# Designing a helical binder against phosphoheptose isomerase 1

The target is phosphoheptose isomerase 1, a bacterial enzyme that acts on a seven-carbon sugar phosphate. Structures and effects on binding alike were computed, by a structure prediction model that judged the interface; nothing was measured.

Target sequence: MSDTAFAENYLSKLTELLPKLDREKLGQTIAKMREVRDNDKTIYICGNGGSASIASQMVVDIVKGASYQKKKRFKMIGLTDSMSTLSAYANDVGYDIVFLEPLKNFAVKGDMLITISGSGNSANVLRATEYANEIGVTTVGLTTGDGGKLKDLVDIPLTLPSNHMGHLEDSFFIMSHVLCYAFMEAD

Starting binder sequence: GAEERFSELQNRLLRKAVKEEGYDPEQVIQALMAFDLELWRAVEAVGDDDEGYEEAFEEFAERIRERAS

Predicted structure:
């Protein structure tokens, strides 16, 4: 396959994936984010690996991009932003609770938790989601493949039917931008 | 099920690298996060095969040592 043919094939397959993104649930997520902002509540976000990078970028888009010079500002916190906190919990307590335990310090009813997990089966994400559900925090889960356990656990599942590592990350960024640009352009 | 074996494997890898081998916890956590999807796929592929599970443990333990070095 030539380099040009590879690029064409990659982009063609990504283009086939885009119609499968759930616009109804994306709209529901945007509406909930607006409600959380307008009620002075906080959005928490977490993810592992490449999903942690996407989570961090979304925090930039919302905290700066959707808030700077705006009358209504978002409160958003990335649970992966303090590696010292994560490592202390993981080392002294357990890896499965590293997102859950900081939520206990900050989260209240009416807040929102956005989770990004390729497998949908990572214990640290599942444990945080379970706790969020218990205390009345709205949960959103971005997953791939069959969505794992996370798909059935969250209030708003956004599952991508793809196992291609590049396309799943492309799609997570695309959904992240849809959510963020709703406030940077259309709000 | 596979989700429980996945969590068990992650904690076991963490304990091995940090408490037994003395690697920096922050580096080990970063490696575990980076390998999250790969580790899930390995556990899923192994199913109930205990020998396969131990092979996955040894493979990822070595990869963590390399990354945390």
């Amino acid at each position: 396959m030539s380099d040009t043919a590879f690029a064409e094939n990659y982009l063609s397959k990504l283009t086939e994936l885009l119609p499968k993104l759930d616009r109804e649930k994306l709209g529901q997520t945007i509406a909930k984010m607006r409600e959380v902002r307008d009620n002075d509540k906080t959005i928490y976000i977490c993810g592992n690996g490449g999903s942690a990078s996407i989570a961090s970028q979304m925090v930039v888009d919302i905290v700066k991009g959707a808030s700077y010079q705006k009358k209504k500002r978002f409160k958003m916190i990335g649970l992966t932003d303090s590696m010292s906190t994560l490592s202390a919990y993981a080392n002294d307590v357990g890896y499965d609770i590293v997102f859950l335990e900081p939520l206990k310090n900050f989260a209240v009813k009416g807040d929102m938790l956005i989770t990004i997990s390729g497998s949908g089966n990572s214990a640290n994400v599942l444990r945080a989601t379970e706790y969020a559900n218990e205390i009345g925090v709205t949960t959103v889960g971005l997953t791939t493949g069959d969505g794992g356990k996370l798909k059935d656990l969250v209030d708003i599942p956004l599952t991508l039917p793809s196992n291609h590592m590049g396309h799943l990350e492309d799609s997570f960024f695309i959904m992240s931008h849809v959510l963020c640009y709703a406030f940077m352009e259309a709000d | 099920g596979a989700e429980e074996r996945f969590s068990e494997l992650q904690n076991r890898l963490l304990r091995k690298a940090v408490k037994e081998e003395g690697y920096d916890p922050e580096q080990v956590i970063q490696a575990l996060m980076a390998f999250d999807l790969e580790l899930w796929r390995a556990v899923e592929a192994v199913g109930d095969d205990d020998e396969g599970y131990e092979e996955a443990f040894e493979e990822f333990a070595e990869r963590i040592r390399e990354r945390a070095s």

The site poses a mixed chemical problem. The target offers greasy patches around Met83, Ala90 and Met165 and an aromatic ring at Tyr95. Close by lie charges of both signs (Asp96, Arg127, Lys149) and polar loops at Gly47–Gly49 and Gly118–Ser122. A binder must bury hydrophobic surface without stranding charges or leaving polar groups unsatisfied. The starting design was a 69-residue helical minibinder that met the target with its first two helices, while its third made no steady contact.

## Trial 1: Ser7→Asp, Arg41→Ala, Ala56→Leu

The combination of Ser7→Asp, Arg41→Ala and Ala56→Leu was a large predicted loss for binding. On helix 1, Ser7 had lightly touched the target's Asp96 and Ala123. On helix 2, Arg41 had hydrogen-bonded to the backbone of the target's Asn163, while Ala56, on helix 3, had no steady contact. The model found no pose it could trust for the variant, so its new contacts cannot be read. One plausible factor is that Asp7 brought a negative charge close to Asp96. The starting design remained the running best.

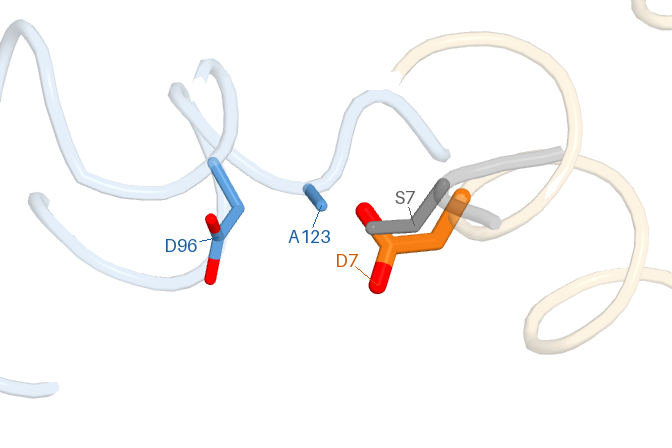
Ser7→Asp near target residues Asp96 and Ala123, with the old side chain gray, the new one orange and the target blue. Dashes in these pictures mark polar contacts in a single prediction; the discussion ignores those that don't recur across predictions.

## Trial 2: Lys19→Ser, Asp36→His

Think of Lys19→Ser with Asp36→His as a severe downgrade to predicted binding. Lys19, on helix 1, had only grazed the target's Asn91. Asp36, on helix 2, did more, packing against Asn48 and hydrogen-bonding to Ser122. Again no trustworthy pose emerged. Replacing the small, acidic Asp36 with a bulkier ring may have cost that polar contact, though the two edits were not separated. Neither was carried forward.

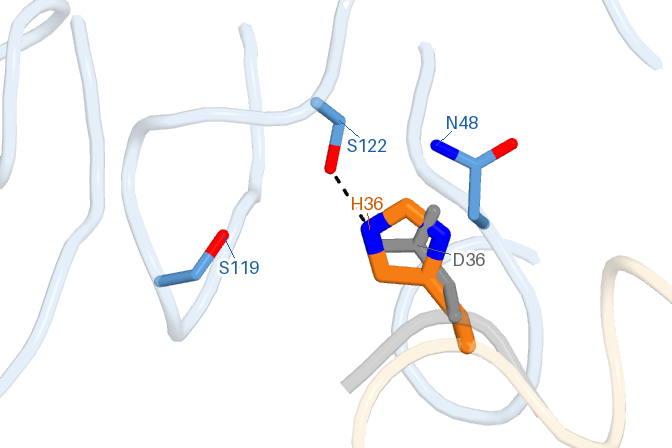
Asp36→His beside target residues Asn48, Ser119 and Ser122.

## Trial 3: Glu3→Val

The verdict on Glu3→Val was improved predicted binding. Near the start of helix 1, Glu3 had packed against the target's Asn121 and Lys149, and Val3 kept both neighbors. Elsewhere, the binder's Met33 now also packed against Tyr95. The gain is notable because an acid beside Lys149 looks sensible on charge alone. A likely reason is that compact, nonpolar Val3 suited this packed spot better than a charged side chain. Val3 entered the running best.

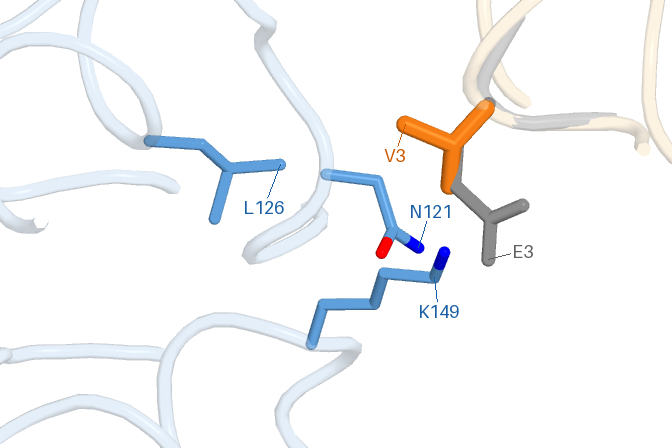
Glu3→Val beside target residues Asn121, Leu126 and Lys149.

## Trial 4: Val3→Asp, Gln30→Asp, Met33→Tyr

Once the variant with Val3→Asp, Gln30→Asp and Met33→Tyr was considered, binding was expected to decrease sharply relative to the running best. Val3 had packed against Asn121 and Lys149, and Gln30, on helix 2, against Met83. Met33, also on helix 2, had packed against Thr80 and Tyr95 while sharing a backbone-to-backbone hydrogen bond with Gly49. The variant had no reliable pose. Two new acids at packed positions may have been costly, but the trial cannot apportion blame. The running best stood.

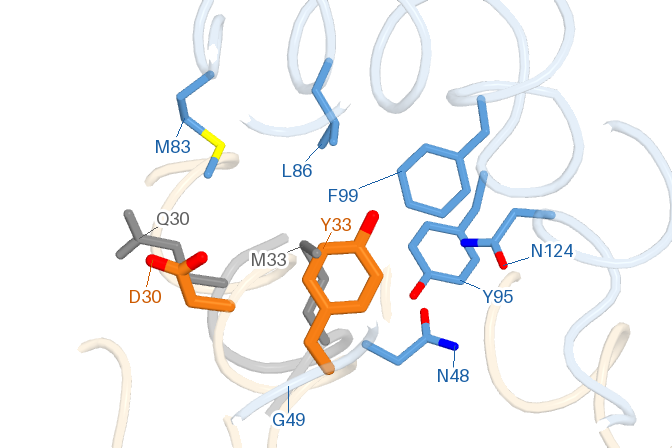
Met33→Tyr and Gln30→Asp beside target residues Asn48, Gly49, Met83, Leu86, Tyr95, Phe99 and Asn124.

## Trial 5: Pro25→Arg, Leu37→Met

It was Pro25→Arg with Leu37→Met whose consequences came next: predicted binding held about level. At the start of helix 2, Pro25 had barely met Ser87, whereas Arg25 packed against Ser87 and Asn91. Further along, Leu37 had packed against Gly118, Ser119, Met165 and Leu168; Met37 kept all but Leu168. Both Leu and Met are hydrophobic, which may be why position 37 tolerated the swap, although an offsetting effect from Arg25 cannot be excluded. The edits were not adopted.

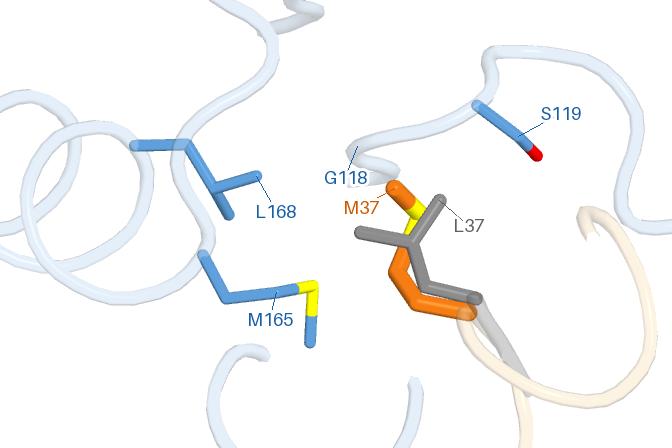
Leu37→Met beside target residues Gly118, Ser119, Met165 and Leu168.

## Trial 6: Phe6→Tyr, Ala34→Ser

With Phe6→Tyr and Ala34→Ser, the binder was predicted to bind the target less avidly. Phe6, on helix 1, had packed against Asn121 and Ser122. Tyr6 kept that packing and added a hydrogen bond to Ser122. On helix 2, residue 34 touched Gly49 only lightly before and after. The contacts therefore do not explain the loss; one possibility is that the added hydroxyls cost more in lost water contacts than they returned. The running best was unchanged.

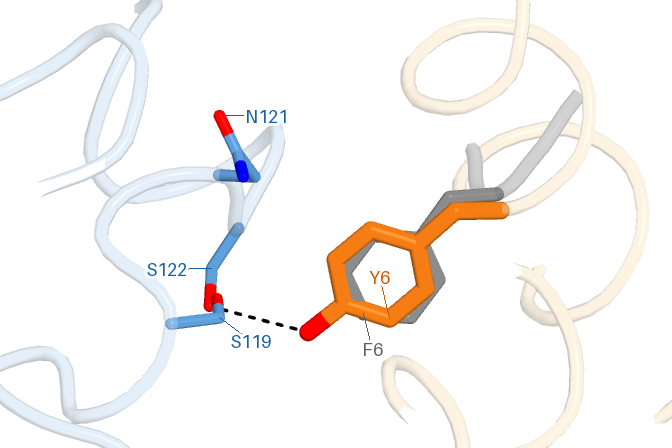
Phe6→Tyr beside target residues Ser119, Asn121 and Ser122.

## Trial 7: Ser7→Ala

Tested alone, Ser7→Ala was a predicted loss for binding. Ser7 had made light contact with the target's Asp96 and Ala123; Ala7 kept only the touch on Ala123. The simplest inference is that removing the hydroxyl gave up a polar neighbor for Asp96. Ser7 stayed in the running best.

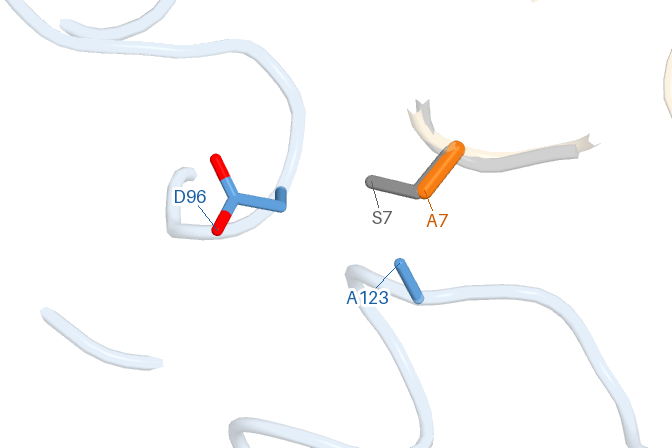
Ser7→Ala near target residues Asp96 and Ala123.

## Trial 8: Lys19→His

Think of Lys19→His as a neutral edit for predicted binding. In the running best, Lys19 hydrogen-bonded to the backbone of the target's Asn91. His19 also made a hydrogen bond to Asn91, though not to its backbone. Both side chains can hydrogen-bond, which probably explains the tie. With no advantage shown, Lys19 was kept.

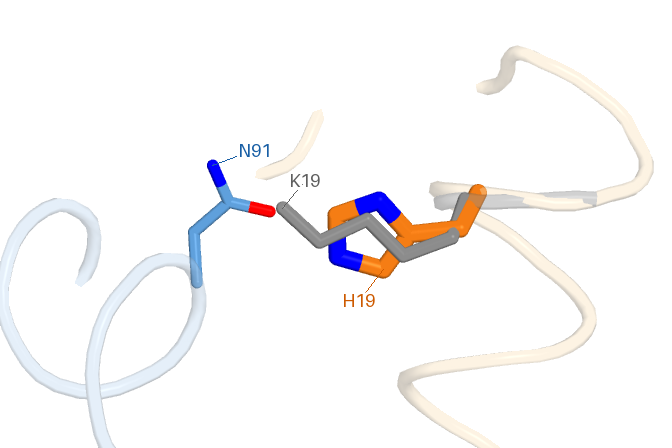
Lys19→His beside target residue Asn91.

## Trial 9: Leu14→Phe, Ile29→Val

The verdict on Leu14→Phe with Ile29→Val was improved predicted binding. On helix 1, Leu14 had packed against Ala90, and Phe14 reached Asn91 as well. On helix 2, Ile29 had packed against Met83, Ser87 and Ala90; the smaller Val29 gave up Ala90. Nearby, Glu26 gained packing against Ser87, and Met33 exchanged its packing on Tyr95 for a hydrogen bond from its own backbone to Tyr95. Perhaps the larger ring and the trimmed neighbor complemented each other, but neither edit was tested alone. Both joined the running best.

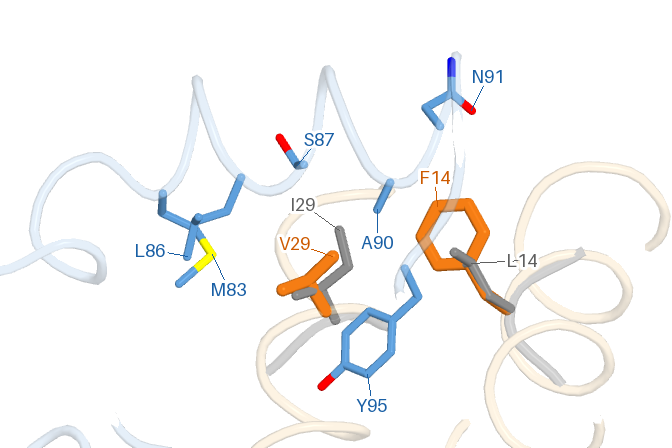
Ile29→Val and Leu14→Phe beside target residues Met83, Leu86, Ser87, Ala90, Asn91 and Tyr95.

## Trial 10: Lys19→Arg, Asp36→Tyr

Once the Lys19→Arg, Asp36→Tyr variant was considered, binding was expected to fall far below the running best. Lys19 had been hydrogen-bonding to Asn91, including its backbone. Asp36 still packed against Asn48 and hydrogen-bonded to Ser122. No dependable pose was found for the pair. As with His36 earlier, a large ring replaced a small acid at position 36, and that may be the common problem, though an edit at Lys19 was present both times. The running best was retained.

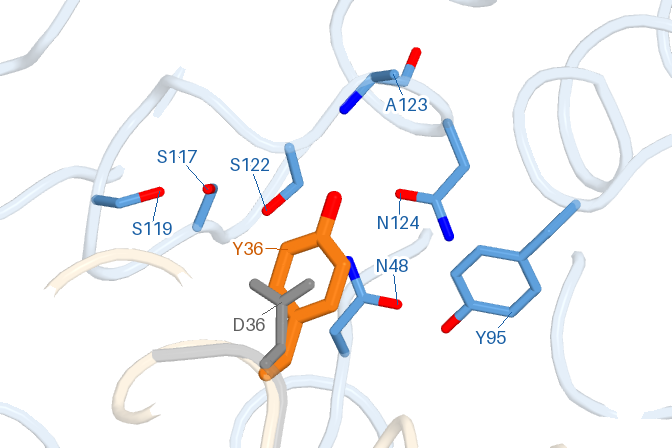
Asp36→Tyr, laid onto the earlier design's pose, beside target residues Asn48, Tyr95, Ser117, Ser119, Ser122, Ala123 and Asn124.

## Trial 11: Tyr53→Phe

It was Tyr53→Phe whose consequences were examined here: predicted binding held about level. Residue 53 sits on helix 3 and had no steady contact with the target as either Tyr or Phe. Losing a hydroxyl that never met the target would be expected to matter little at the interface. Tyr53 was kept.

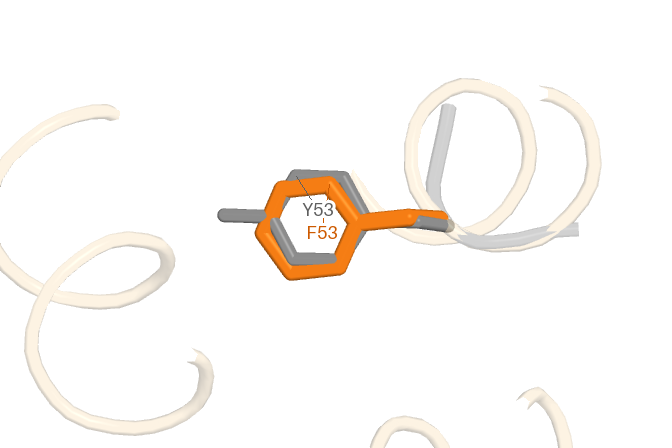
Tyr53→Phe, with no target residue close enough to be drawn.

## Trial 12: Glu4→Asp, Ser7→Ala, Asp24→Ser

With Glu4→Asp, Ser7→Ala and Asp24→Ser together, the binder was predicted to bind the target more avidly. On helix 1, Glu4 had formed a salt bridge with Lys149; the shorter Asp4 formed one with Arg127 instead. Ala7 now packed against Asp96, unlike in its solo trial, and Asn11 added a hydrogen bond to Asp96. Val3 moved from Asn121 to Ala123 and Leu126, while Phe6 lost its packing on Asn121 and Ser122. Asp24, in a loop, touched nothing steadily before or after the edit. The new charge pairing may have helped, but the set cannot be split. All three edits were carried forward.

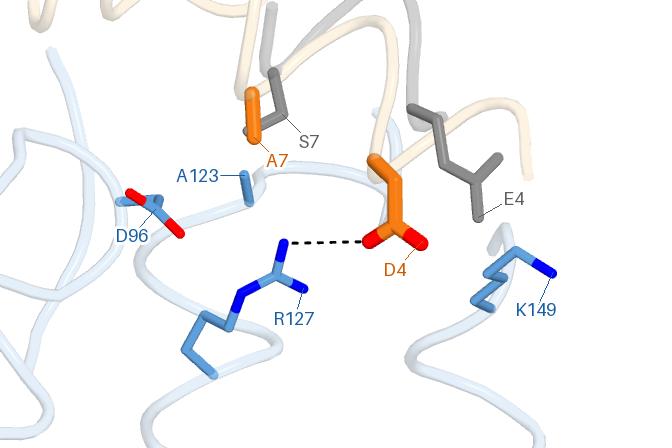
Ser7→Ala and Glu4→Asp near target residues Asp96, Ala123, Arg127 and Lys149.

## Trial 13: Gln10→Arg, Leu32→Lys, Leu37→Phe

The trio Gln10→Arg, Leu32→Lys and Leu37→Phe was a large predicted loss for binding. Gln10, on helix 1, and Leu32, on helix 2, had both packed against Tyr95, while Leu37 had packed against Ser119 and Met165. The model offered no credible pose for the variant. Placing two positive charges where neutral side chains had met Tyr95 is a plausible cause, but bulkier Phe37 could also have contributed. The running best stayed in place.

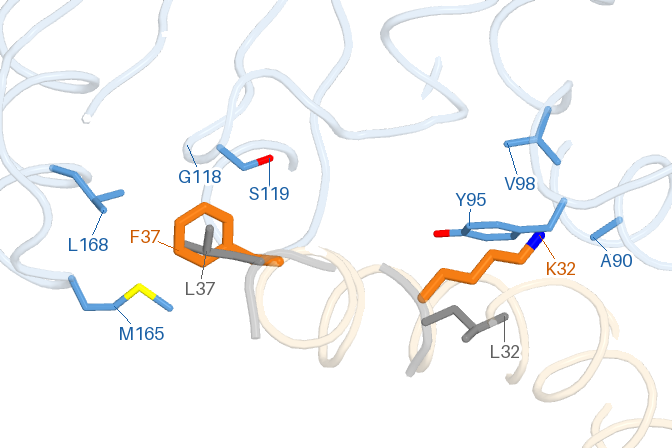
Leu37→Phe and Leu32→Lys, laid onto the earlier design's pose, beside target residues Ala90, Tyr95, Val98, Gly118, Ser119, Met165 and Leu168.

## Trial 14: Val3→Leu

Think of Val3→Leu as a downgrade to predicted binding. Val3 had packed against Ala123, Leu126 and Lys149. Leu3 held on to Leu126 and Lys149 but exchanged Ala123 for Asn121. Both residues are hydrophobic, so greasiness alone did not decide the matter; the extra size of Leu probably fitted less well. Val3 was retained.

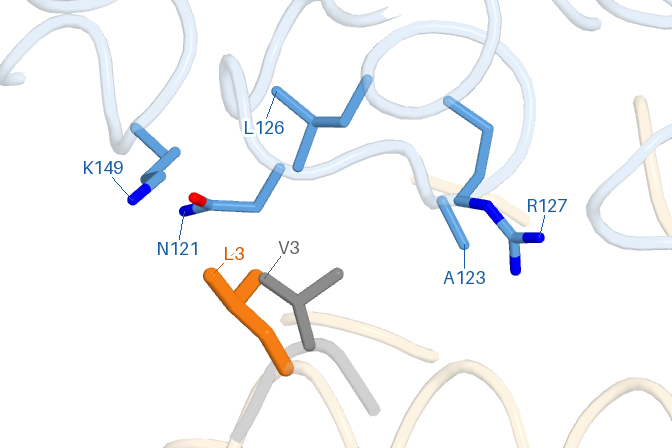
Val3→Leu beside target residues Asn121, Ala123, Leu126, Arg127 and Lys149.

## Trial 15: Phe35→Leu

The verdict on Phe35→Leu was essentially unchanged predicted binding. Although residue 35 lies on helix 2, it made no steady contact with the target as either Phe or Leu. With both side chains hydrophobic and neither engaging the target, a level result is unsurprising. Phe35 stayed.

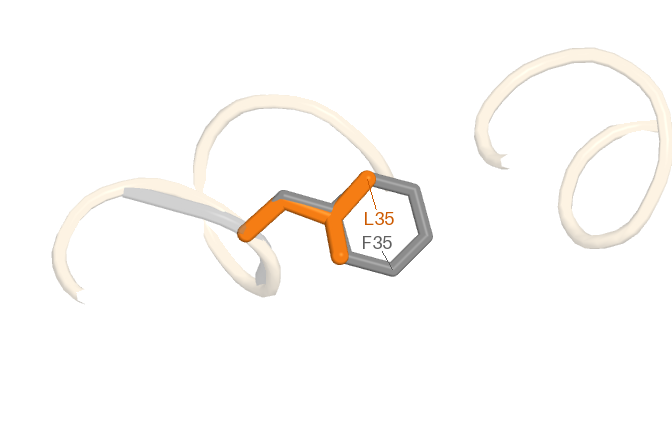
Phe35→Leu, with no target residue close enough to be drawn.

## Trial 16: Phe14→Trp

Once the Phe14→Trp variant was considered, binding was expected to decrease greatly relative to the running best. Trp14 still packed against Ala90 and Asn91, exactly as Phe14 had. The changes lay elsewhere on helix 1: Asp4 lost its salt bridge with Arg127, Val3 left Ala123 and Leu126 for Asn121, and Phe6 returned to Asn121 and Ser122. The larger Trp may have shifted how the helix sat on the target. Phe14 was kept.

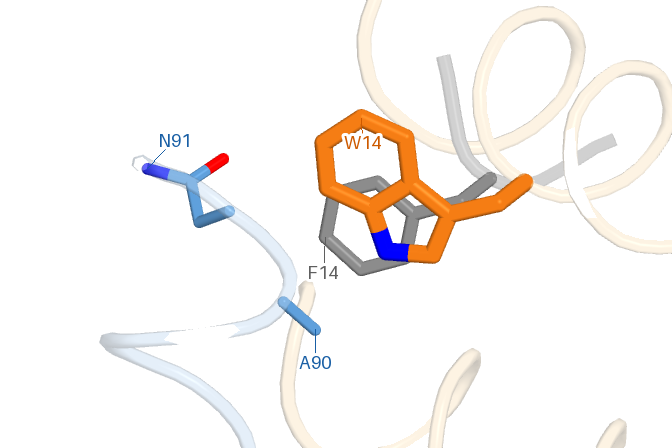
Phe14→Trp beside target residues Ala90 and Asn91.

## Trial 17: Val3→Tyr, Asn11→Gly, Phe14→Tyr

It was Val3→Tyr, Asn11→Gly and Phe14→Tyr whose combined consequences were seen here: predicted binding worsened greatly. Tyr14 kept Ala90 and Asn91 and gained hydrogen bonds to Asn91. Tyr3 exchanged Ala123 for Asn121. Gly11, however, had no side chain with which to replace Asn11's hydrogen bonds to Asp96 and the backbone of Tyr95. The salt bridge between Asp4 and Arg127 also vanished. Those polar losses plausibly outweighed the gains at Tyr14, although no single edit can be held responsible. The running best was untouched.

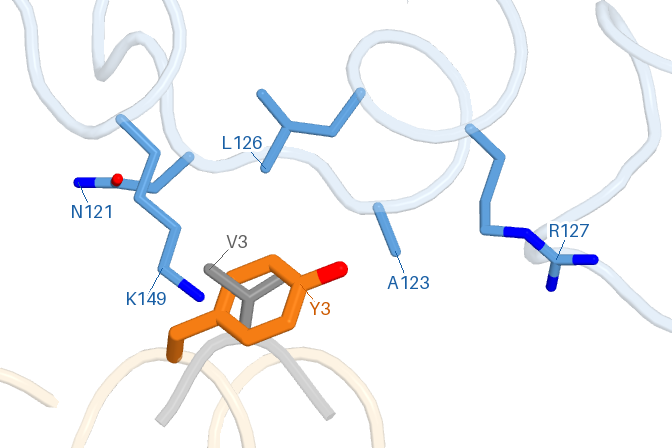
Val3→Tyr beside target residues Asn121, Ala123, Leu126, Arg127 and Lys149.

## Trial 18: Pro25→Phe, Glu26→Leu

With Pro25→Phe and Glu26→Leu, the binder was predicted to bind the target far less avidly. At the start of helix 2, Pro25 had lightly touched Ser87 and Asn91, while Glu26 had packed against Met83 and Ser87. No confident placement was obtained, so the contacts cannot show what failed. Two added hydrophobic side chains, one of them replacing a charge, may have suited this partly polar edge poorly. Neither edit was kept.

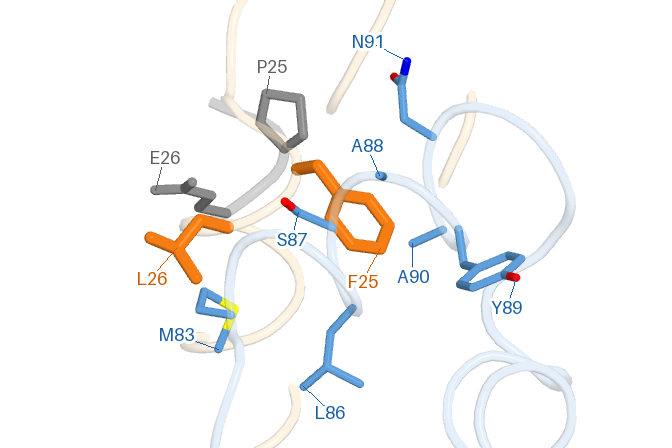
Glu26→Leu and Pro25→Phe, laid onto the earlier design's pose, beside target residues Met83, Leu86, Ser87, Ala88, Tyr89, Ala90 and Asn91.

## The overall best design

The overall best was the variant from trial 12, carrying Glu3→Val, Glu4→Asp, Ser7→Ala, Leu14→Phe, Asp24→Ser and Ile29→Val. Its predicted binding was far better than that of the starting design, and its modelled interface was confident.

Final binder sequence: GAVDRFAELQNRLFRKAVKEEGYSPEQVVQALMAFDLELWRAVEAVGDDDEGYEEAFEEFAERIRERAS

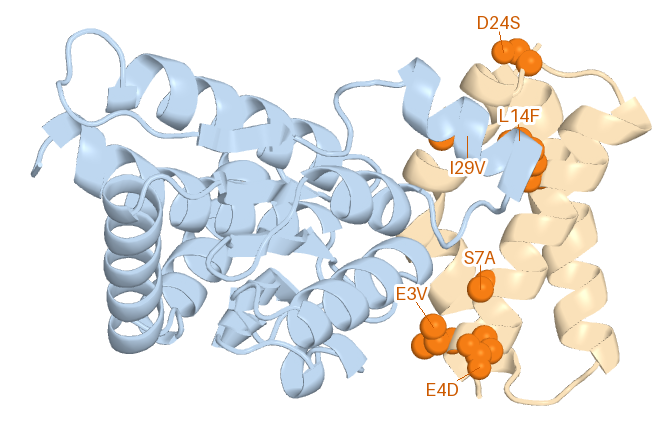
The whole final complex, with the target pale blue, the binder pale orange and the side chains that differ from the start shown as orange spheres.

## What this target wants from a binder

The predictions favor a compact hydrophobic residue at position 3, near Ala123, Leu126 and Lys149. Val surpassed both Glu and Leu in single-edit trials, and Asp and Tyr appeared only in failing combinations. At position 14, facing Ala90 and Asn91, Phe is favored over Trp; its advantage over Leu is less certain because it arrived with Val29.

Polar partners matter too. Asp4 with Arg127, Asn11 with Asp96 and Tyr95, and Asp36 with Ser122 all belong to the best modelled interface. Large rings at position 36 are best avoided, with the caution that both were tested alongside edits to Lys19. Position 19 itself accepted either Lys or His opposite Asn91.

Around Tyr95, neutral Gln10 and Leu32 look safer than positive charges. Position 37 seems to want a flexible hydrophobic residue, Leu or perhaps Met, beside Ser119 and Met165. Position 7 depends on its surroundings: Ala was predicted to hurt alone, yet it belonged to a successful set.

Positions 35 and 53, which do not touch the target, offer little leverage. The broader lesson is to match size and charge locally, and to check that a new contact does not cost an established one elsewhere.